Designing a minibinder for a Flavobacteriales plasmid pRiA4b Orf3-like domain-containing protein

Target sequence: MIYRIRVVLDFKEDVIRDLEIDQNASFEDLHFTILKHFGLDNKELASFFISDENWTQGEEIFLQNYDENLNQMMMKNISLKSLSTRSMNYLYVYDYLKLWTFFIEIVEESKKILGENYPKKIYEYGSVPNEPPKKTFNSNLKNDDSEFNLDDEDDFLDFY

Starting binder sequence: SALRRYFEENAGQLDPRLREEVRRLLRESEEEDYDPEEAAARADAIWAEIKAADVSPEMKRAMQFLLTRPDLAVYLESLR

Modelled complex:
Amino acid sequence: MIYRIRVVLDFKEDVIRDLEIDQNASFEDLHFTILKHFGLDNKELASFFISDENWTQGEEIFLQNYDENLNQMMMKNISLKSLSTRSMNYLYVYDYLKLWTFFIEIVEESKKILGENYPKKIYEYGSVPNEPPKKTFNSNLKNDDSEFNLDDEDDFLDFY
Amino acid sequence: SALRRYFEENAGQLDPRLREEVRRLLRESEEEDYDPEEAAARADAIWAEIKAADVSPEMKRAMQFLLTRPDLAVYLESLR
Repeated sequence: MIYRIRVVLDFKEDVIRDLEIDQNASFEDLHFTILKHFGLDNKELASFFISDENWTQGEEIFLQNYDENLNQMMMKNISLKSLSTRSMNYLYVYDYLKLWTFFIEIVEESKKILGENYPKKIYEYGSVPNEPPKKTFNSNLKNDDSEFNLDDEDDFLDFY
Repeated sequence: SALRRYFEENAGQLDPRLREEVRRLLRESEEEDYDPEEAAARADAIWAEIKAADVSPEMKRAMQFLLTRPDLAVYLESLR
């Protein structure tokens, strides 16, 4: 089986690529495929984040290990299928300084077509900008929690 | 956090001034008046010095993660 994956650049204009990829492919395979079809060099760090329909940041999936003793989810060790039961939505950030950011959605599952090569791009809309899209932060993003007891869903504690 | 512990355990690879610049950035990222754009500019400057420093590739990778995390967290929350 293959997945159809919609990849949308976080940008003021629509830049969309739909990919078909084997469901048993790793998140590292998806990382390389995204970079290829957005024309980005594979020279920087990257992460996926498990997300939801509201694009809330969840647990991080790392391209590279910064400490072998940490139990991190690594892109090369995790198949797309293995996490699809947890979520169909992911955030992808390439280059933590330039913040090339993509909204990822698994939108369909289908059978492989014999003789076709995967992964492949099957839909393209919009032009990728030459420079990373500028990011704007809301002045209120550092709001404290309500003082009350509800736990936040901070799944990426380790990067603080 | 695990990255902050890793930094402190391996900070000896950095000269003392650069260690303190990193600690200052991390402390300020937790303050009420945190400004993500100002913090990003200082993180870029510190990172440029670390890239030029004679430290292990593992330490460079860890520092790149650590220096970008306060700004990354704020940015990712803005996507909601």

All structures and outcomes here come from computational prediction rather than measurement, so real binding may differ.

What does A73N do in the binder's fourth helix?

Result: The variant is expected to be a much stronger binder and becomes the baseline. The starting design cannot be placed reliably on the target, whereas this one can. The new polar side chain only grazes target Q57, too little contact to explain the gain.

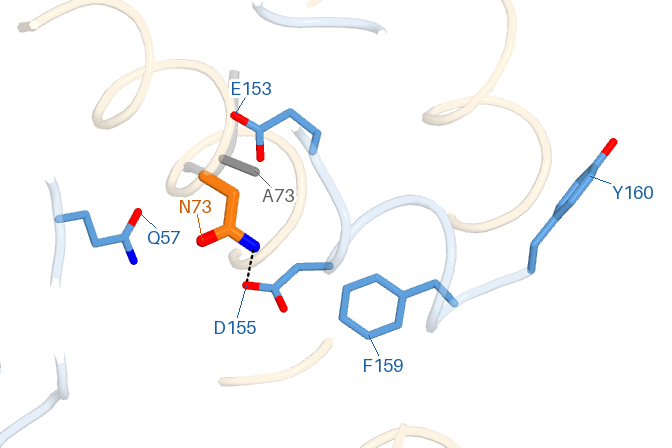
A73N near target Q57, F159 and Y160, with the old side chain gray, the new one orange and target residues blue. The close-ups each come from a single predicted structure, whose polar contacts are dashed; the text follows the consensus of the predictions, so the two can differ.

What follows from reversing a charge in the binder's third helix with D44R?

Result: Predicted binding is much weaker, so the baseline stays. The aspartate lightly touches target L97; with arginine, the binder has no dependable placement. A long, positive side chain may fit poorly at this edge.

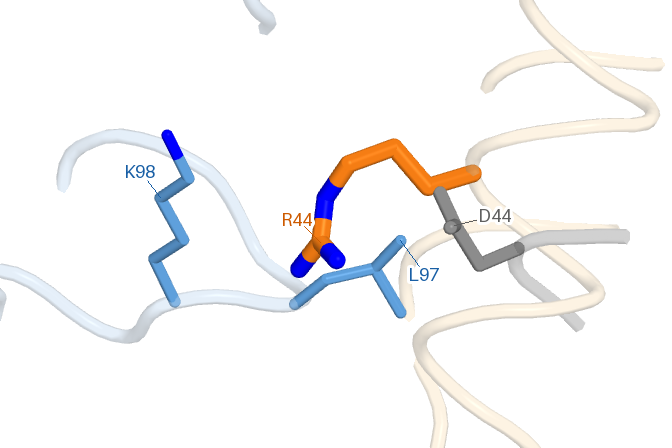
D44R with target L97 and K98.

How does S1F, at the binder's N-terminus, compare?

Result: It is predicted to be deleterious and is dropped. Neither serine nor phenylalanine makes lasting contact with the target. The binder shifts, but the contacts do not explain the loss.

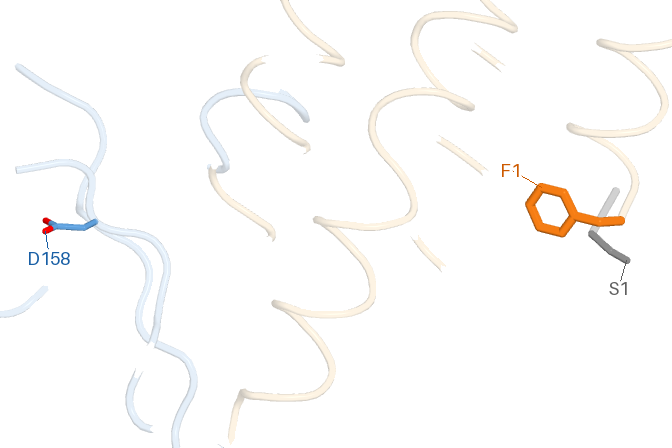
S1F with target D158.

What happens with R4F in the binder's first helix?

Result: The variant is expected to be a weaker binder and is set aside. Neither side chain holds a target contact, but the binder moves. Its L3 and A62 leave target Y66, and its F65 leaves target L45. Binder Y6 gains a hydrogen bond to the backbone of target Y66, and binder L72 meets target Y96, apparently without making up for the lost packing.

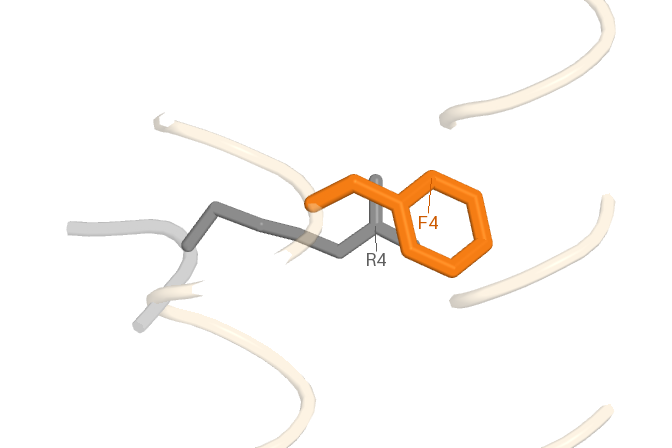
R4F, with the old binder laid onto the new pose and no target residue close enough to draw.

And R4Q at the same position?

Result: This substitution is predicted to be neutral, and the baseline keeps R4. Glutamine also stays clear of the target, though the binder shifts. Comparing the two replacements suggests that the positive charge is dispensable and a polar side chain is better tolerated than an aromatic one.

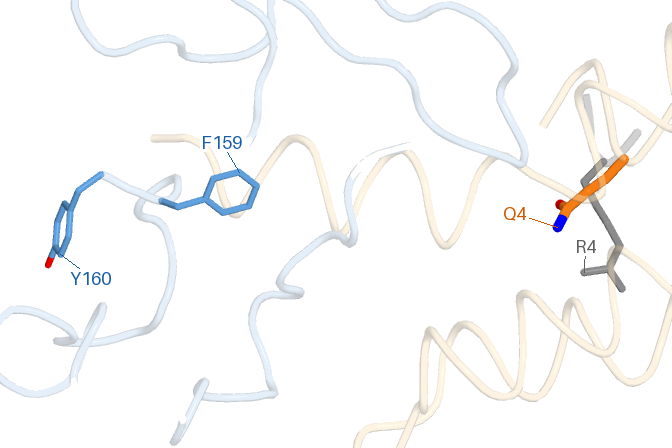
R4Q with target F159 and Y160.

What is the effect of L79M, at the end of the binder's fourth helix?

Result: Predicted binding is weaker, and leucine stays. Leucine rests against target L91 and F103, while methionine keeps F103 but trades L91 for T101. Elsewhere, the binder gains packing on target Y96, F159 and Y160, but its Y6 leaves target Y66 and its R80 leaves target T56. Branched leucine may fit this hydrophobic patch better than flexible methionine.

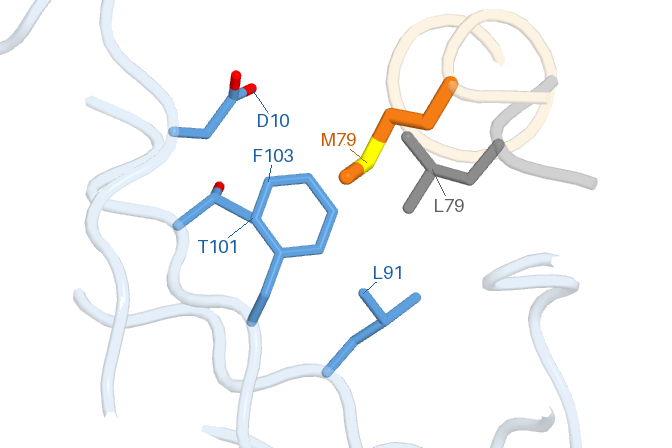
L79M with target L91, T101 and F103.

How do the neighboring binder substitutions R69Q and P70I fare together?

Result: The pair is predicted to be strongly deleterious and is discarded. Binder R69 forms a salt bridge with target E60, while binder P70 has no regular partner. The variant cannot be docked with confidence. Losing the charge pair is a plausible cause, but replacing proline could also reshape the helix, and the two effects cannot be separated.

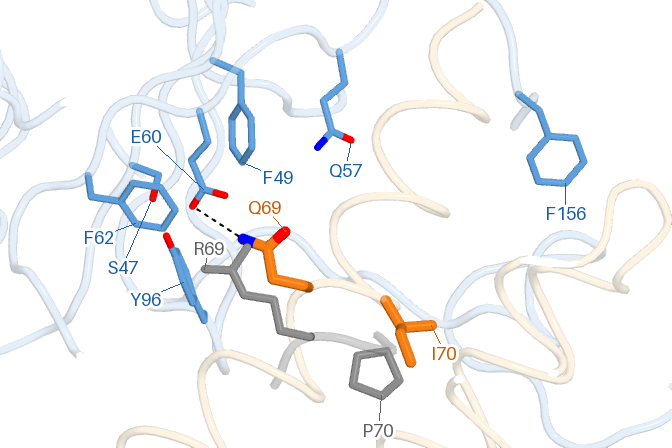
R69Q and P70I with target residues including E60, F62 and Y96.

What does S78K change in the binder's fourth helix?

Result: The variant is expected to be a weaker binder, so serine remains. Serine sits against target N138; lysine instead lies on target F137 and hydrogen-bonds to its backbone. Binder L72 gains target Y96, while binder Y6 loses target Y66. A small residue may suit this loop better, even though the longer one makes a hydrogen bond.

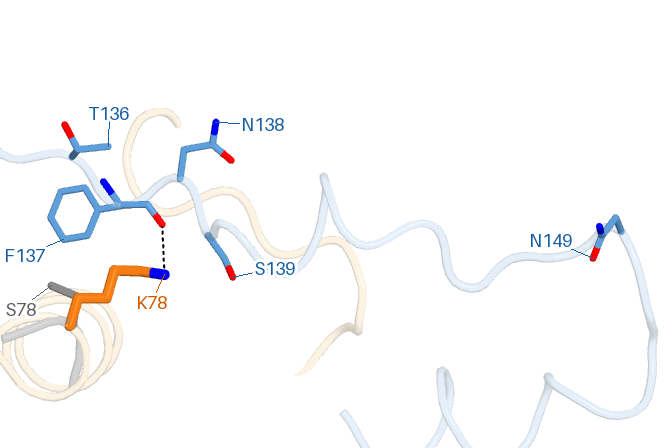
S78K with target T136, F137 and N138.

What about E77F, one position earlier in the binder?

Result: Predicted binding is much weaker, and the baseline is unchanged. Glutamate just brushes target F148, whereas phenylalanine packs against target L141. The binder shifts and its Y6 loses target Y66, so the new hydrophobic contact may come at the expense of the overall fit.

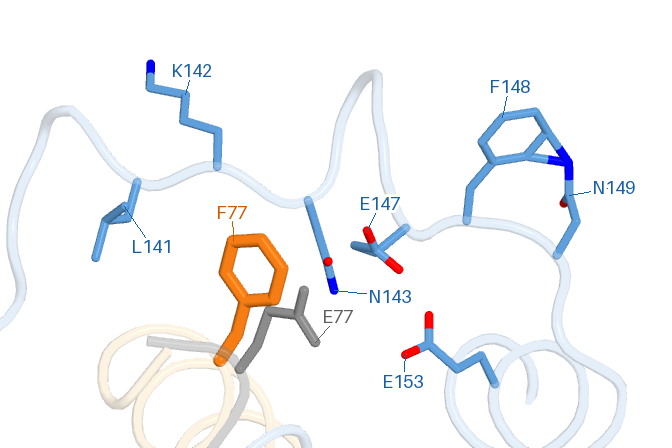
E77F with target L141 and F148.

How does the binder respond to T68K in its fourth helix?

Result: The substitution is predicted to be highly deleterious and is not kept. Threonine nestles against target Y96 and L97, but with lysine no reliable complex emerges. This largely hydrophobic spot probably cannot accommodate a long, charged side chain.

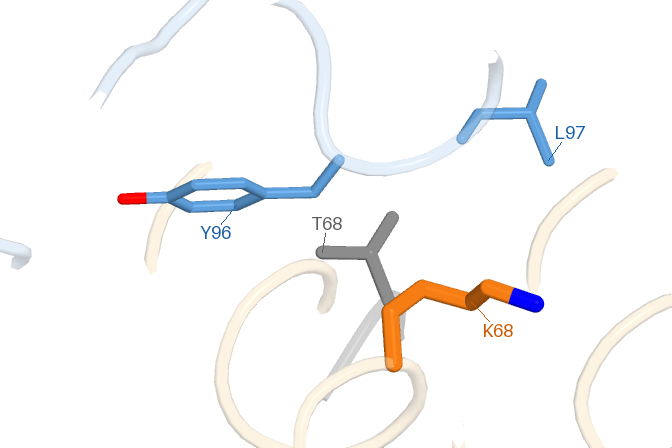
T68K with target Y96 and L97.

What comes of F65Q, a turn earlier in that binder helix?

Result: The variant is expected to be a much weaker binder, and F65 is retained. Phenylalanine packs among target L45, F62, Y66 and Y96. Glutamine still reaches the others but loses Y66, and the binder moves. A polar amide is probably a poor substitute for a ring in this aromatic cluster.

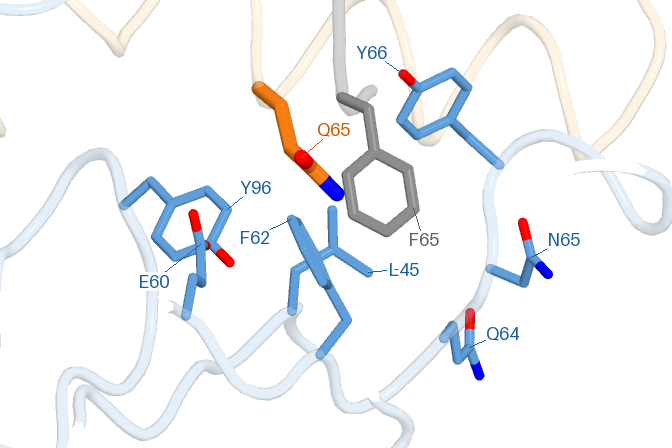
F65Q with target L45, F62, Y66 and Y96.

What happens when W47L in the binder's third helix joins R80Q at its C-terminus?

Result: Predicted binding is stronger, and both substitutions enter the baseline. Tryptophan packs against target L97, which leucine only skims; as the binder shifts, its D44 settles against L97. Glutamine keeps the arginine's contact with target T56. The smaller residue at 47 may allow better seating, but neither substitution can be credited alone.

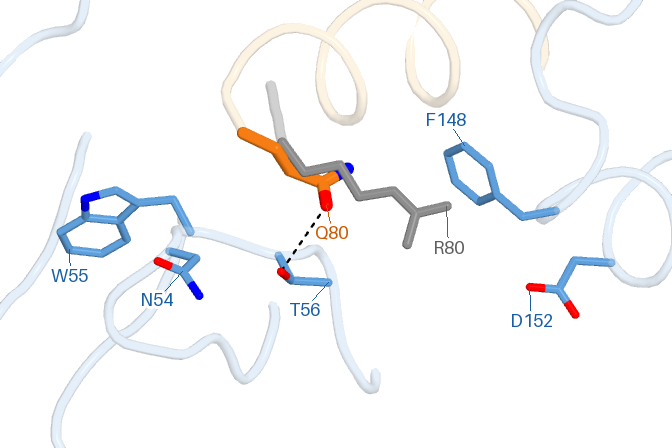
R80Q with target N54, W55 and T56.

How does the binder fare with R5F in its first helix and Y34F in a loop?

Result: Together they are predicted to be strongly deleterious, and neither is adopted. Both positions lack steady target contacts before and after. The binder nevertheless shifts, taking its Y6 and R61 off target Y66. The damage appears indirect and cannot be assigned to either substitution.

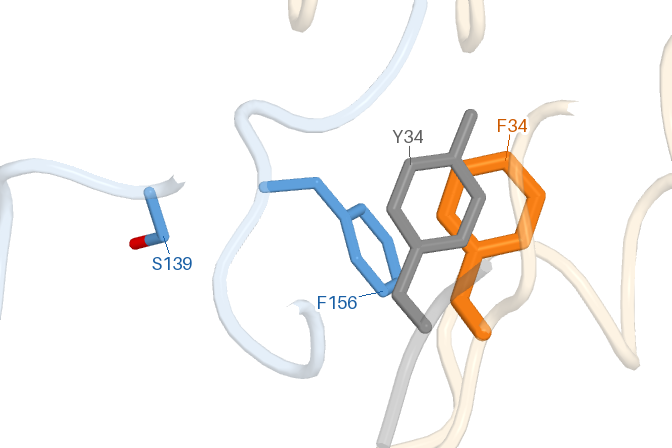
Y34F with target S139 and F156.

What is the effect of D71L in the binder's fourth helix?

Result: The variant is expected to be a stronger binder and replaces the baseline. Aspartate hardly reaches target F137, while leucine packs against target L97, L99 and F137. The binder shifts, its L72 gaining target Y96 as its Y6 and A62 lose target Y66. Replacing a charge with a nonpolar side chain in this hydrophobic patch likely outweighs those losses.

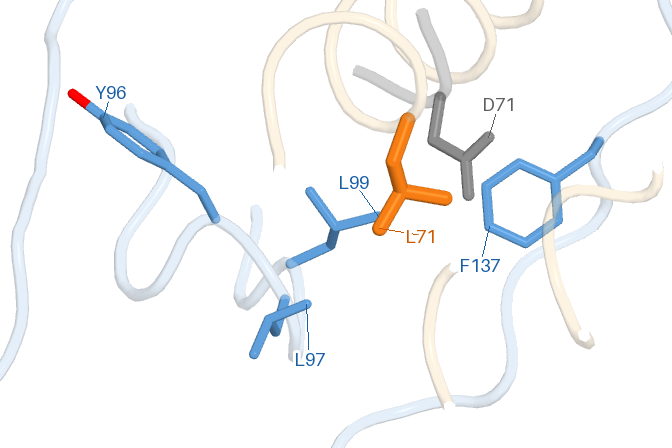
D71L with target L97, L99 and F137.

What do E37M, in the binder's third helix, and R61I and L79G, in its fourth, do together?

Result: Predicted binding is weaker, so none is carried forward. At binder position 37, light contacts with target K134 and K135 become light contacts with K135 and F137. Binder R61 grazes target Q64, N65 and Y66, but isoleucine reaches only Q64. Glycine gives up the leucine's packing on target L91 and F103. The binder also moves, its R69 gaining target Y96 and its L72 losing target V93. Emptying position 79 is a plausible cause, though it is not tested alone.

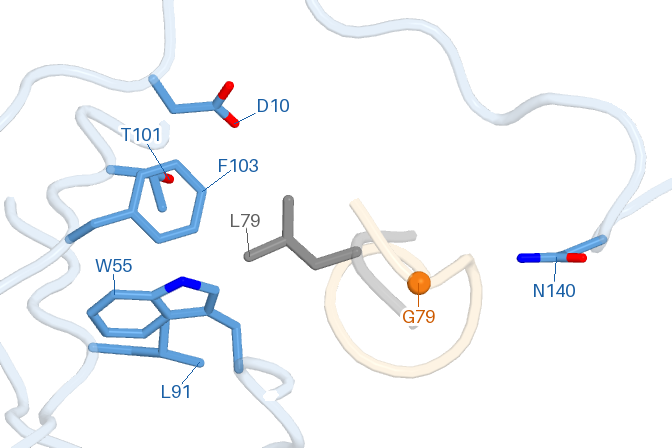
L79G with target L91, T101 and F103.

How does A40I in the binder's third helix combine with L72R in its fourth?

Result: The variant is expected to be a far weaker binder and is rejected. Alanine brushes target L97, while isoleucine packs on target F137. Arginine keeps the leucine's contacts with target V93 and Y96, adds F49 and L99, forms a salt bridge with E60 and hydrogen-bonds to Y96. In the shifted complex, binder R69 gains target F62 and Y96, and binder N73 hydrogen-bonds to target Q57. However, binder L71 loses target L97, L99 and F137. That loss, or burying a charge, may outweigh the additions; either substitution could be responsible.

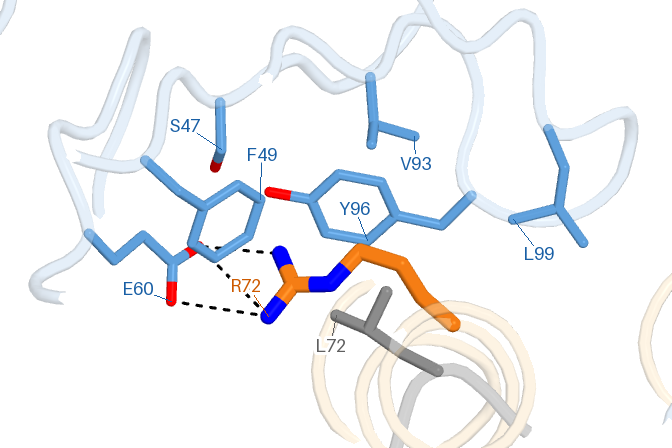
L72R with target F49, E60, V93 and Y96, with the old binder laid onto the new pose.

What follows from E38D in the binder's third helix with Q64V and L76F in its fourth?

Result: The combination is predicted to be beneficial and becomes the baseline. Binder position 38 stays off the target, and valine keeps the glutamine's contact with target L45. Phenylalanine retains the leucine's contacts with target F49 and Q57 and extends to L91 and V93. As the binder shifts, its Y6 and A62 regain target Y66, and its Q80 hydrogen-bonds to the backbone of target W55. Binder L72 loses target Y96, and binder L79 loses target L91. The larger ring may fill the hydrophobic surface better, but its contribution is not isolated.

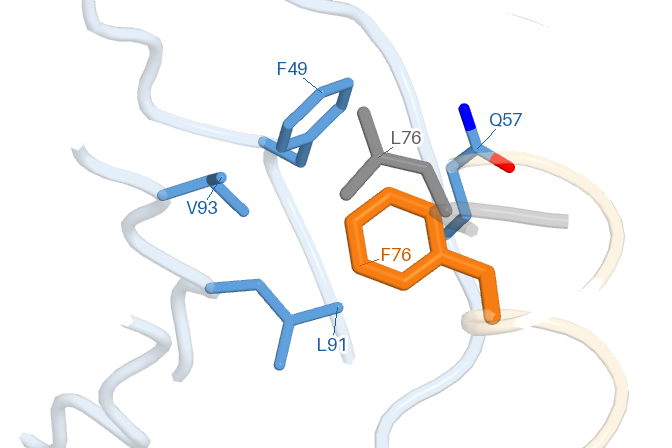
L76F with target F49, Q57, L91 and V93.

This last baseline is the best design overall, carrying E38D, W47L, Q64V, D71L, A73N, L76F and R80Q. Its interface is confidently modelled, and its predicted binding is much stronger than the starting design's.

Final binder sequence: SALRRYFEENAGQLDPRLREEVRRLLRESEEEDYDPEDAAARADAILAEIKAADVSPEMKRAMVFLLTRPLLNVYFESLQ

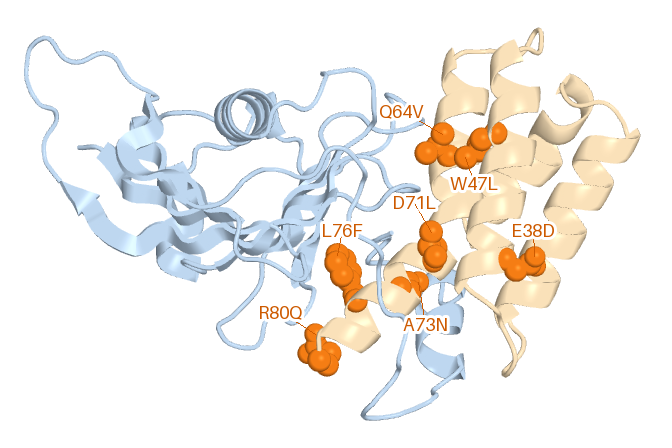
The final complex, with the target pale blue, the binder pale orange and side chains that differ from the start as orange spheres.

The predictions favor an interface carried by a largely hydrophobic face of the binder's fourth helix. They support an aromatic ring at binder position 65 among target L45, F62, Y66 and Y96, compact threonine at 68, leucine at 71 against target L97, L99 and F137, and leucine at 79 against target F103. Binder L72 and F76 cover target V93 in the best design, though neither is tested alone.

Polar contacts complete the modelled interface. Binder R69 pairs with target E60, binder Y75 hydrogen-bonds to target D10 while packing on L99 and F137, and small binder S78 hydrogen-bonds to the backbone of target T136. Asparagine is favored over alanine at binder position 73, for reasons the contacts leave unclear.

The predictions discourage long, positive side chains at binder positions 44, 68 and 78, and phenylalanine at 1, 4 and 77. They also favor judging the whole fit, since a new contact can accompany the loss of established packing elsewhere.